Target: DNA damage-inducible protein DinB, from Bacteroidota (possibly one domain of it): MKSIAKPLPGQHPDWAHVYIERLPDDGQVLAHLTQGMADLMELVGSLTEEQLHYRYAPGKWSIKETLVHVMDVERVFTFRGLTAARQDTTPLPGFDHNAYVPASRADLRKGADLLAEYRALRSATLLFFGGLDDTALNFVGEAKDQPCTARAMIYMITGHEHHHLGILRERYLPALAAADGHVGAG

Starting binder, a 69-residue minibinder: MPRSLRRMVNILDNLEAFEKFLESDNEGMDSFQKLEFLHSVMKDPGISSKIRRRAKKAYEKVLEFVRSQ

The two are predicted to dock like this:
Amino acid sequence: MKSIAKPLPGQHPDWAHVYIERLPDDGQVLAHLTQGMADLMELVGSLTEEQLHYRYAPGKWSIKETLVHVMDVERVFTFRGLTAARQDTTPLPGFDHNAYVPASRADLRKGADLLAEYRALRSATLLFFGGLDDTALNFVGEAKDQPCTARAMIYMITGHEHHHLGILRERYLPALAAADGHVGAG
Amino acid sequence: MPRSLRRMVNILDNLEAFEKFLESDNEGMDSFQKLEFLHSVMKDPGISSKIRRRAKKAYEKVLEFVRSQ
Repeated sequence: MKSIAKPLPGQHPDWAHVYIERLPDDGQVLAHLTQGMADLMELVGSLTEEQLHYRYAPGKWSIKETLVHVMDVERVFTFRGLTAARQDTTPLPGFDHNAYVPASRADLRKGADLLAEYRALRSATLLFFGGLDDTALNFVGEAKDQPCTARAMIYMITGHEHHHLGILRERYLPALAAADGHVGAG
Repeated sequence: MPRSLRRMVNILDNLEAFEKFLESDNEGMDSFQKLEFLHSVMKDPGISSKIRRRAKKAYEKVLEFVRSQ
């Protein structure tokens, strides 16, 4: 896979550094995103439809809603990466992804259909970013008054997914194991 | 200004509501959105310095949360 180094200051939104800094500084972000997909698909694929509707407290997302949210963010950040890679200087608006979750109707969808969409989306993402040269990766666009590069977008996609995978592992899986009497191999 | 952002700014004009927002457990709210909002408040010269400093402290707490995951 193509090597893509981390964005420098000025190439990503200031607030996004916390998601980027936690990722390995090895240029292998496409490989890490591929592994993230394998991990999330294994997690979701190991659960029943009933378990995929689990919410650990009122007002929290189901696992299906979390997966759709991860996909929505990937789509938006890929679009932002596309416009920067095409040297489009049009400022892009913000994105209220919390409002998108209830509108998605994720709980009405089968887990298998969500995983098929996720795999297809991720394949397109990896091919798109993997085909960019340094000129395309480095062009600085703008989204919601912050710098936006294709280089930053692939790192933010990866960091955002790792963040949600952490929440699923910390807050959802232990509760599901306790409710079913299941003892997960940790 | 979008209607949802205007409601958030109105919360900042009420210190009790603002503190409740800062301390709320909104794990159903993506930390991206919370960080982006707090960062915009910190950077807005039209917002009082007291509220901007409180937003900065909350922003740092959200950073700690994200780093712990």

The binding site lies mostly on the target's helices. Its centre is greasy and aromatic, built from target residues W15, Y19 and F77, with histidines such as H97, H160 and H163 close by. Charge surrounds it: K60, K144, R22 and R171 are basic, while E21 and E170 are acidic.

The binder meets this site with the loop at residues 25 to 30, then helix 3, then the end of helix 4 and the short tail after it. In the starting model, binder F32 sits among W15, Y19, F77 and H160, binder E36 forms a salt bridge with K144, and binder R67 forms one with E21.

Every structure and every binding effect described here is computed; plausible as they may be, none has been measured.

Each variant is compared with the parent sequence, the best design so far. A variant predicted to bind better becomes the new parent sequence; otherwise the parent stays as it is.

## Variant 1: M29->D

Following M29->D, this binder is predicted to bind the target more tightly than the parent sequence, and it becomes the new parent. Residue 29 is in the binding loop, where M29 packs against target N98. D29 makes only faint contact there, and the neighbouring D25 loses its salt bridge with K60. The listed contacts therefore do not account for the gain. One inference is that a charged, polar side chain suits this polar edge, near basic K60, better than a greasy one.

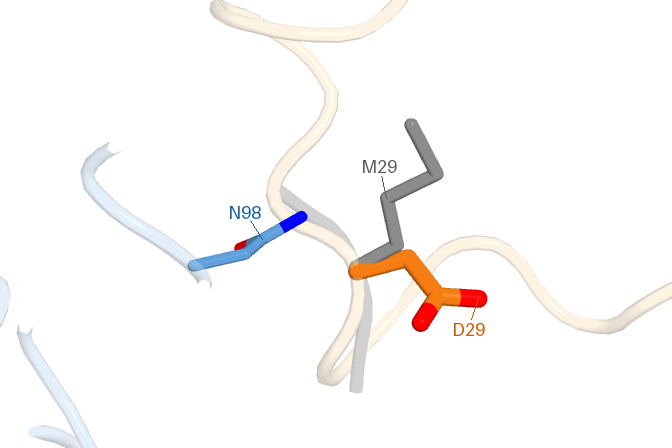
Close-up of M29->D near target N98, with the old side chain in gray, the new one in orange and the target in blue. These views use one predicted model apiece and draw its polar contacts as dashes; the text follows the consensus of the predictions, so the two can differ.

## Variant 2: D13->S

Predicted binding to the target after D13->S: unchanged, tentatively. The parent sequence stays. Residue 13 is in helix 1 and has no steady target contact as either aspartate or serine. Elsewhere, P2 comes to rest on D96, and the side chain of D29 hydrogen-bonds to the backbone of W61. The likely reason for the flat result is that the mutation lies away from the interface.

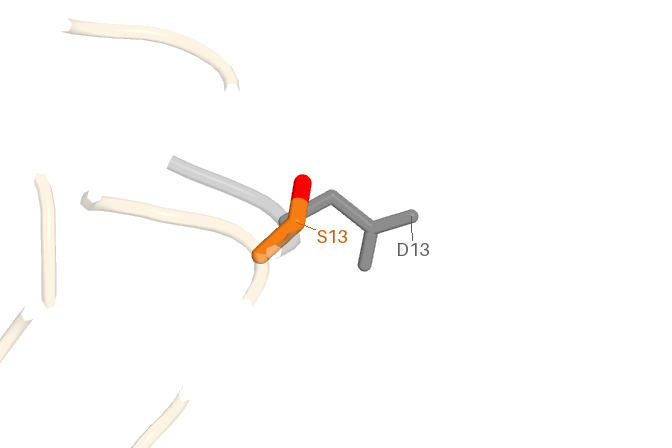
Close-up of D13->S, where no target residue is close enough to be drawn.

## Variant 3: S31->P and F32->M

The paired change S31->P and F32->M seems, in the model, to help, and both mutations are carried forward. These residues open helix 3. S31 only grazes Y19 and H163, whereas P31 sits firmly against H163. F32 lies among W15, Y19, F77, M156 and H160; M32 keeps most of that pocket and adds V73 and H97. There are losses too: the backbone hydrogen bond from residue 32 to Y19, and L35's contact with W15. Methionine is greasy and flexible, which may let it fit this pocket well, but the two mutations are not separated.

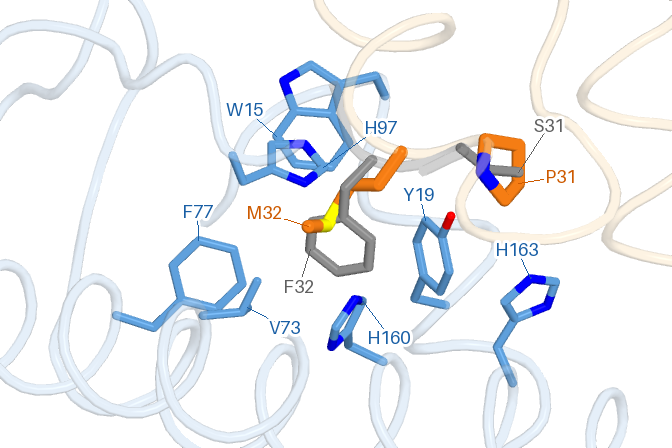
Close-up of S31->P and F32->M with target residues W15, Y19, V73, F77, H97, H160 and H163.

## Variant 4: M32->P and E36->D

Following M32->P and E36->D, this binder is predicted to bind the target far less tightly, so the parent sequence stays. Both residues are in helix 3. In the parent, M32 fills the aromatic pocket, and E36 packs on W15 while pairing with K144. The variant's model is too uncertain for its new contacts to be read. Proline has less side chain to fill a greasy pocket, a plausible contributor, though the pair leaves the blame unassigned.

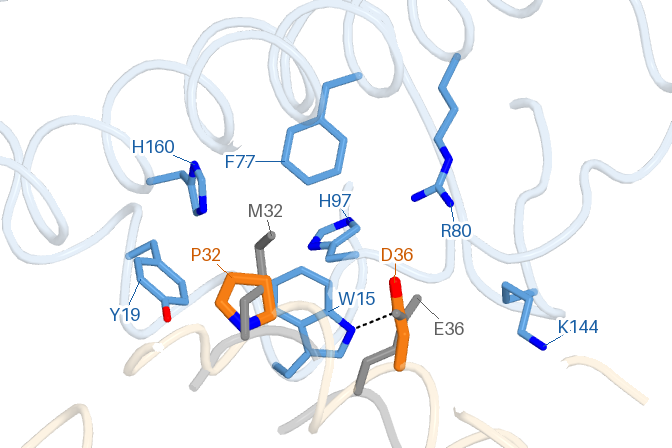
Close-up of M32->P and E36->D with target residues W15, Y19, F77, R80, H97, K144 and H160.

## Variant 5: R7->E and F65->L

Predicted binding to the target after R7->E and F65->L: unchanged, tentatively. Neither mutation is kept. Residue 7, in helix 1, has no steady target contact before or after, despite its reversed charge. F65, in helix 4, brushes H163, I167 and R171, and L65 loses even that. Contacts this light probably contribute little here.

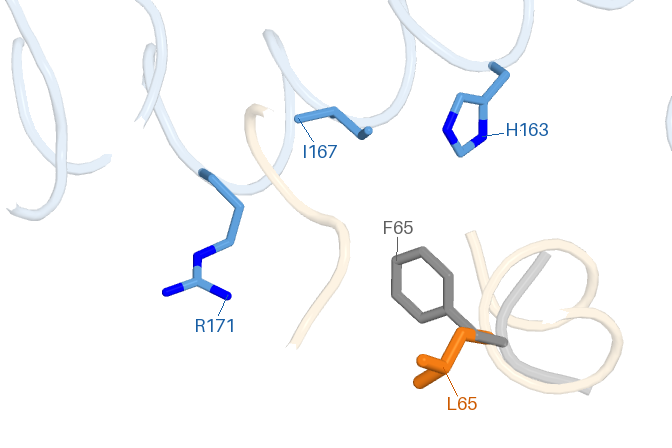
Close-up of F65->L with target residues H163, I167 and R171.

## Variant 6: D30->S and Q69->H

The paired change D30->S and Q69->H seems, by prediction, to help, and both mutations join the parent sequence. Residue 30 is in the binding loop. D30 touches W61, H97 and H164 and hydrogen-bonds to the target's H69 and H160; S30 concentrates on H97, packing and hydrogen-bonding there. In the tail, the binder's residue 69 keeps its backbone hydrogen bond to R22 and its packing on I167, but leaves H163. The side chain of Q33 also trades N98 for the backbone of H97. Serine is small yet can still hydrogen-bond, which may suit this spot, but the gain belongs to the pair.

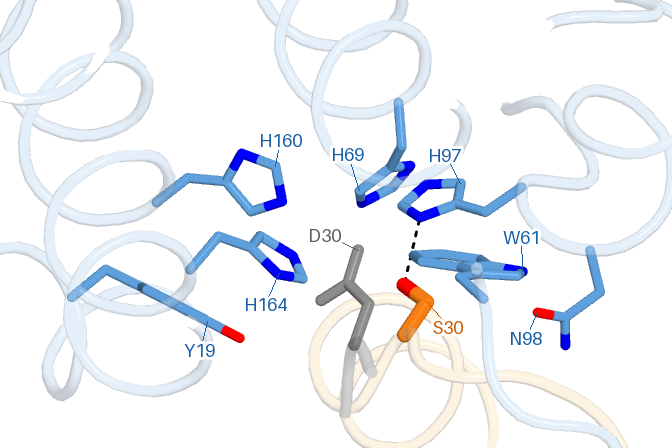
Close-up of D30->S with target residues Y19, W61, H69, H97, N98, H160 and H164.

## Variant 7: G28->H and E36->V

Following G28->H and E36->V, this binder is predicted to bind the target far less tightly, and the parent sequence stays. G28, in the loop, only grazes K60. E36, in helix 3, packs on W15 and K144. No reliable model shows what replaces these contacts. Valine has no charge to offer K144, which may matter, but the histidine cannot be cleared of blame.

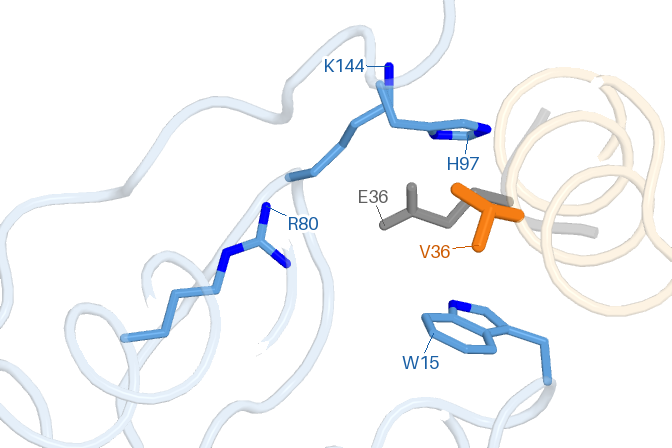
Close-up of E36->V with target residues W15, R80, H97 and K144.

## Variant 8: D25->E and H69->N

Predicted binding to the target after D25->E and H69->N: unchanged, tentatively. The parent sequence stays. In the loop, residue 25 swaps a faint contact with K60 for an equally faint one with N98. In the tail, N69 keeps the backbone hydrogen bond to R22 and the packing on I167, and adds a hydrogen bond to E170. F65 also settles on R171. These additions bring no predicted gain, perhaps because the tail's main contacts were already in place.

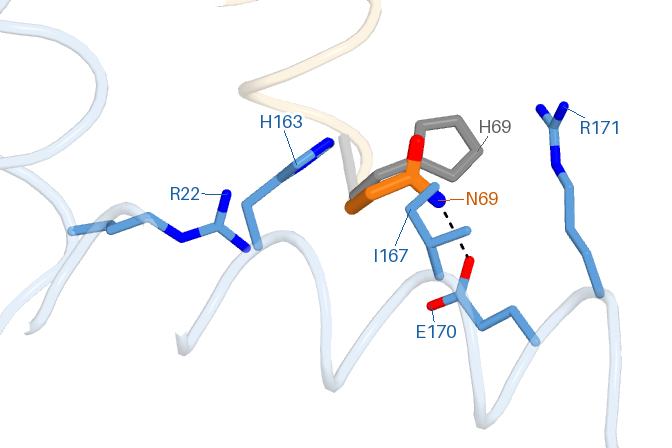
Close-up of H69->N with target residues R22, H163, I167, E170 and R171.

## Variant 9: R67->I

The R67->I change seems, in the model, to hurt, so R67 stays. Near the end of helix 4, R67 packs on V18 and forms a salt bridge with E21. I67 still packs on V18 but, being uncharged, cannot pair with E21. As this is a single mutation, the lost charge pair is a reasonable explanation.

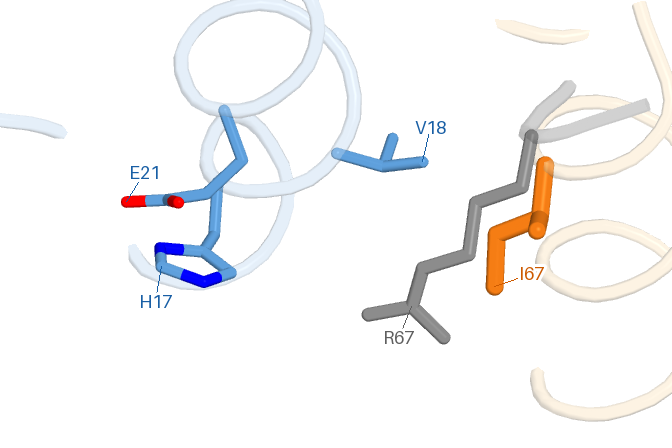
Close-up of R67->I with target residues H17, V18 and E21.

## Variant 10: G28->S

Following G28->S, this binder is predicted to bind the target more tightly, and S28 enters the parent sequence. Residue 28 is in the binding loop and only grazes K60, as glycine or as serine. The contacts do not explain the improvement. Serine is usually less flexible than glycine, so a steadier loop is possible, but that is only an inference.

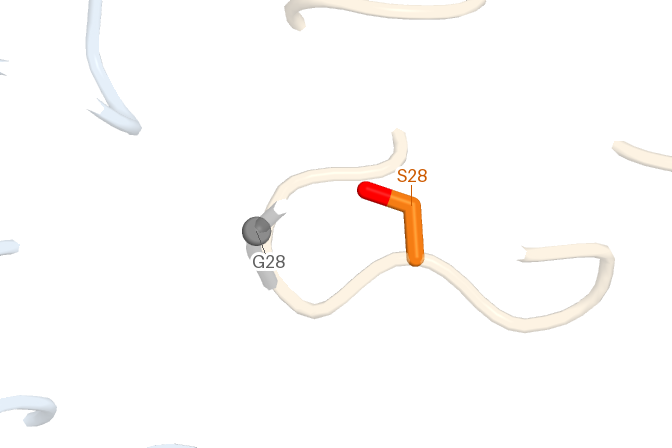
Close-up of G28->S, with the old binder laid onto the new pose and no target residue close enough to be drawn.

## Variant 11: S68->P

Predicted binding to the target after S68->P: reduced, tentatively. The parent sequence keeps S68. At the end of helix 4, S68 only brushes E170, while P68 packs on R22. Next door, however, the binder's H69 loses both its backbone hydrogen bond to R22 and its packing on I167. The side chain of Q33 gains a hydrogen bond to the backbone of N98, evidently without making up the difference. Rigid proline may pull the tail out of place.

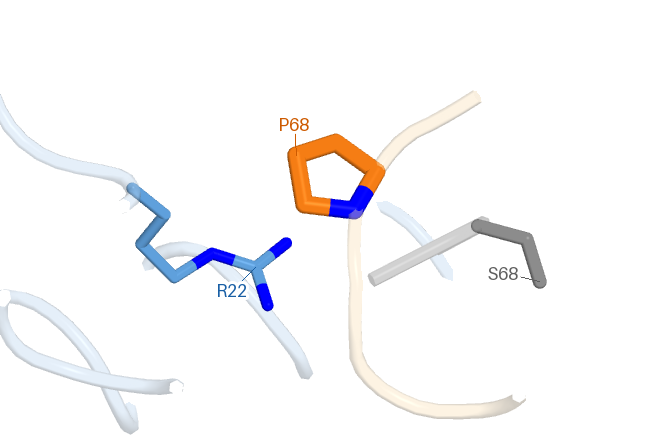
Close-up of S68->P with target residue R22.

## Variant 12: V66->F

The V66->F change seems, by prediction, to hurt badly, and V66 stays. In helix 4, V66 packs on V18 and Y19 and makes a backbone hydrogen bond to R22. F66 keeps the packing and reaches H163, but the hydrogen bond goes. Further off, S30 loses its contacts with H97, and Q33 shifts from the backbone of H97 to N98. The larger ring probably does not fit without disturbing its surroundings.

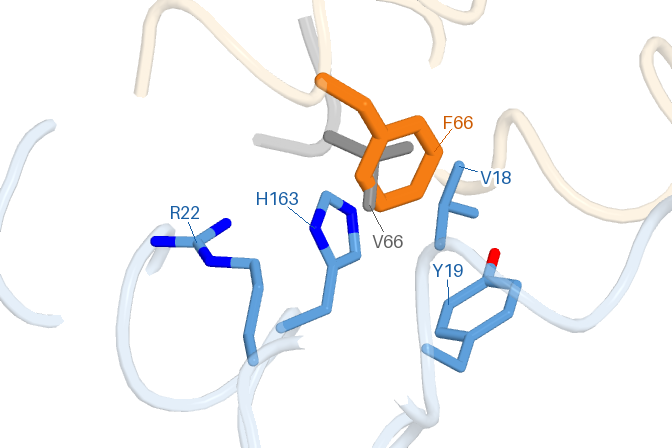
Close-up of V66->F with target residues V18, Y19, R22 and H163.

## Variant 13: E36->D

Following E36->D alone, this binder is predicted to bind the target less tightly, so E36 stays. D36 still packs on W15 and K144, keeps the salt bridge with K144, and even adds a hydrogen bond to W15. The contacts therefore do not explain the drop. Aspartate is one carbon shorter than glutamate, and that lost reach may be the cost.

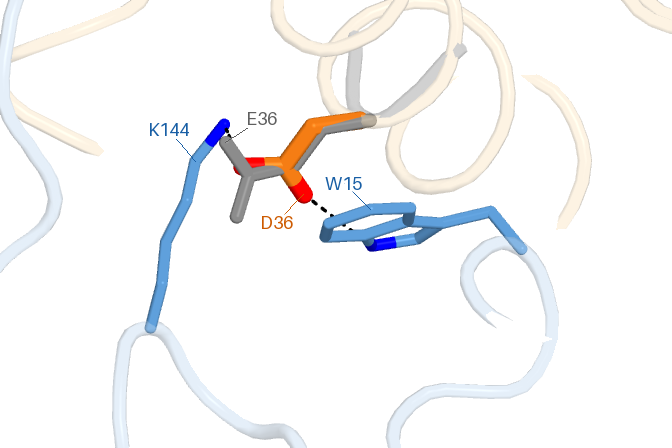
Close-up of E36->D with target residues W15 and K144.

## Variant 14: S4->P and F37->L

Predicted binding to the target after S4->P and F37->L: unchanged, tentatively. The parent sequence stays. S4, in helix 1, and F37, in helix 3, have no steady target contact. P4 gains packing on D96, and L37 just reaches K144. Such peripheral contacts appear to add little.

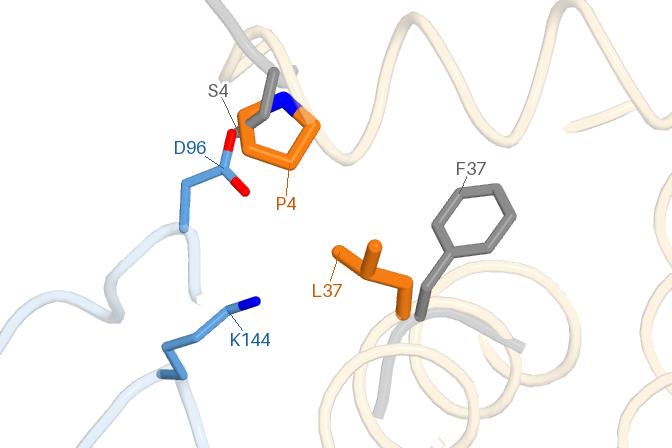
Close-up of S4->P and F37->L with target residues D96 and K144.

## Variant 15: D29->E and R67->T

The paired change D29->E and R67->T seems, in the model, to hurt badly, and neither mutation is kept. In the loop, D29 packs on K60 and W61, and its side chain hydrogen-bonds to the backbone of W61; E29 moves to N98 instead. In helix 4, R67 holds H17, V18 and E21, while T67 only grazes V18 and R22. Threonine is short and uncharged, so it cannot replace the salt bridge, but the share owed to each mutation is unknown.

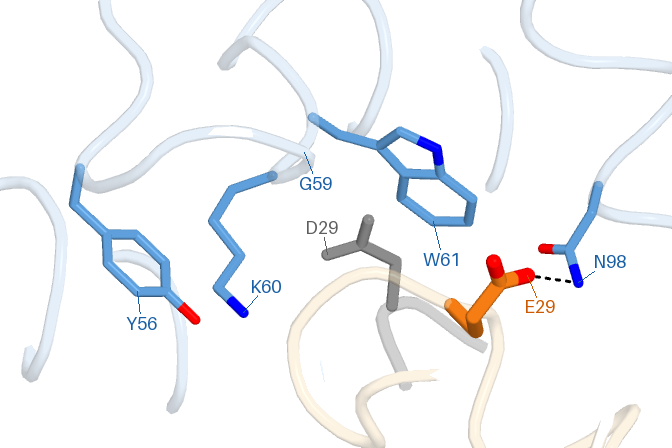
Close-up of D29->E with target residues Y56, G59, K60, W61 and N98.

## Variant 16: E36->Y

Following E36->Y, this binder is predicted to bind the target far less tightly, and the parent sequence keeps E36. Y36 still packs on W15 and K144, but the salt bridge with K144 is gone, as is the backbone hydrogen bond from E27 to K60. An aromatic ring can cover the same surface, yet it brings no negative charge for the lysine.

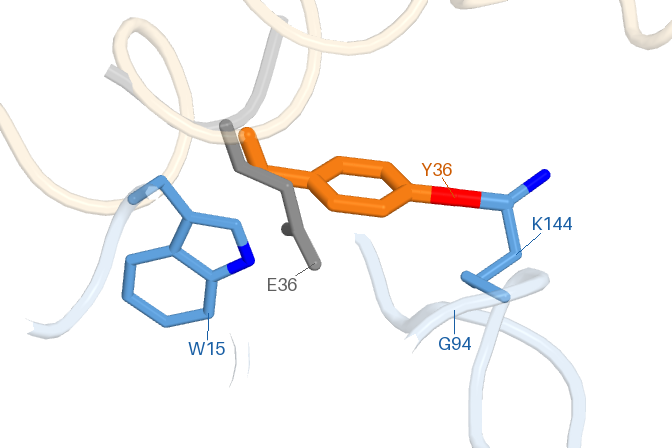
Close-up of E36->Y with target residues W15, G94 and K144.

## What this target wants from a binder

The overall best design is the parent sequence as it now stands, predicted to bind far more tightly than the start. It carries S28, D29, S30, P31, M32 and H69: MPRSLRRMVNILDNLEAFEKFLESDNESDSPMQKLEFLHSVMKDPGISSKIRRRAKKAYEKVLEFVRSH

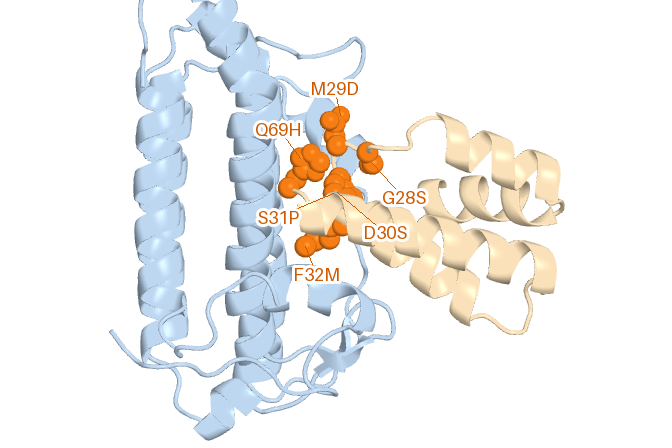
The whole final complex, with the target in pale blue, the binder in pale orange and the side chains that differ from the start as orange spheres.

The predictions favor a greasy, flexible side chain at position 32, set among W15, Y19, F77, H97 and H160. Methionine arrived together with P31, so its own share is unknown, and proline at 32 failed only in company with D36.

Position 36 gives the clearest lesson: keep glutamate, facing K144 beside W15. Aspartate and tyrosine each lower predicted binding on their own, and valine does so in a pair. At position 67, keep arginine for E21, since isoleucine alone costs binding. At 66, keep compact valine and avoid phenylalanine.

In the loop, small or polar residues are favored: S28, D29 and, paired with H69, S30. Glutamate at 29 remains unresolved, because it was tried only with T67. The tail seems to value its backbone hydrogen bond to R22, which glutamine, histidine and asparagine at 69 all keep; proline at 68 is best avoided. Changes at positions 4, 7, 13 and 37, which barely meet the target, are predicted to matter little.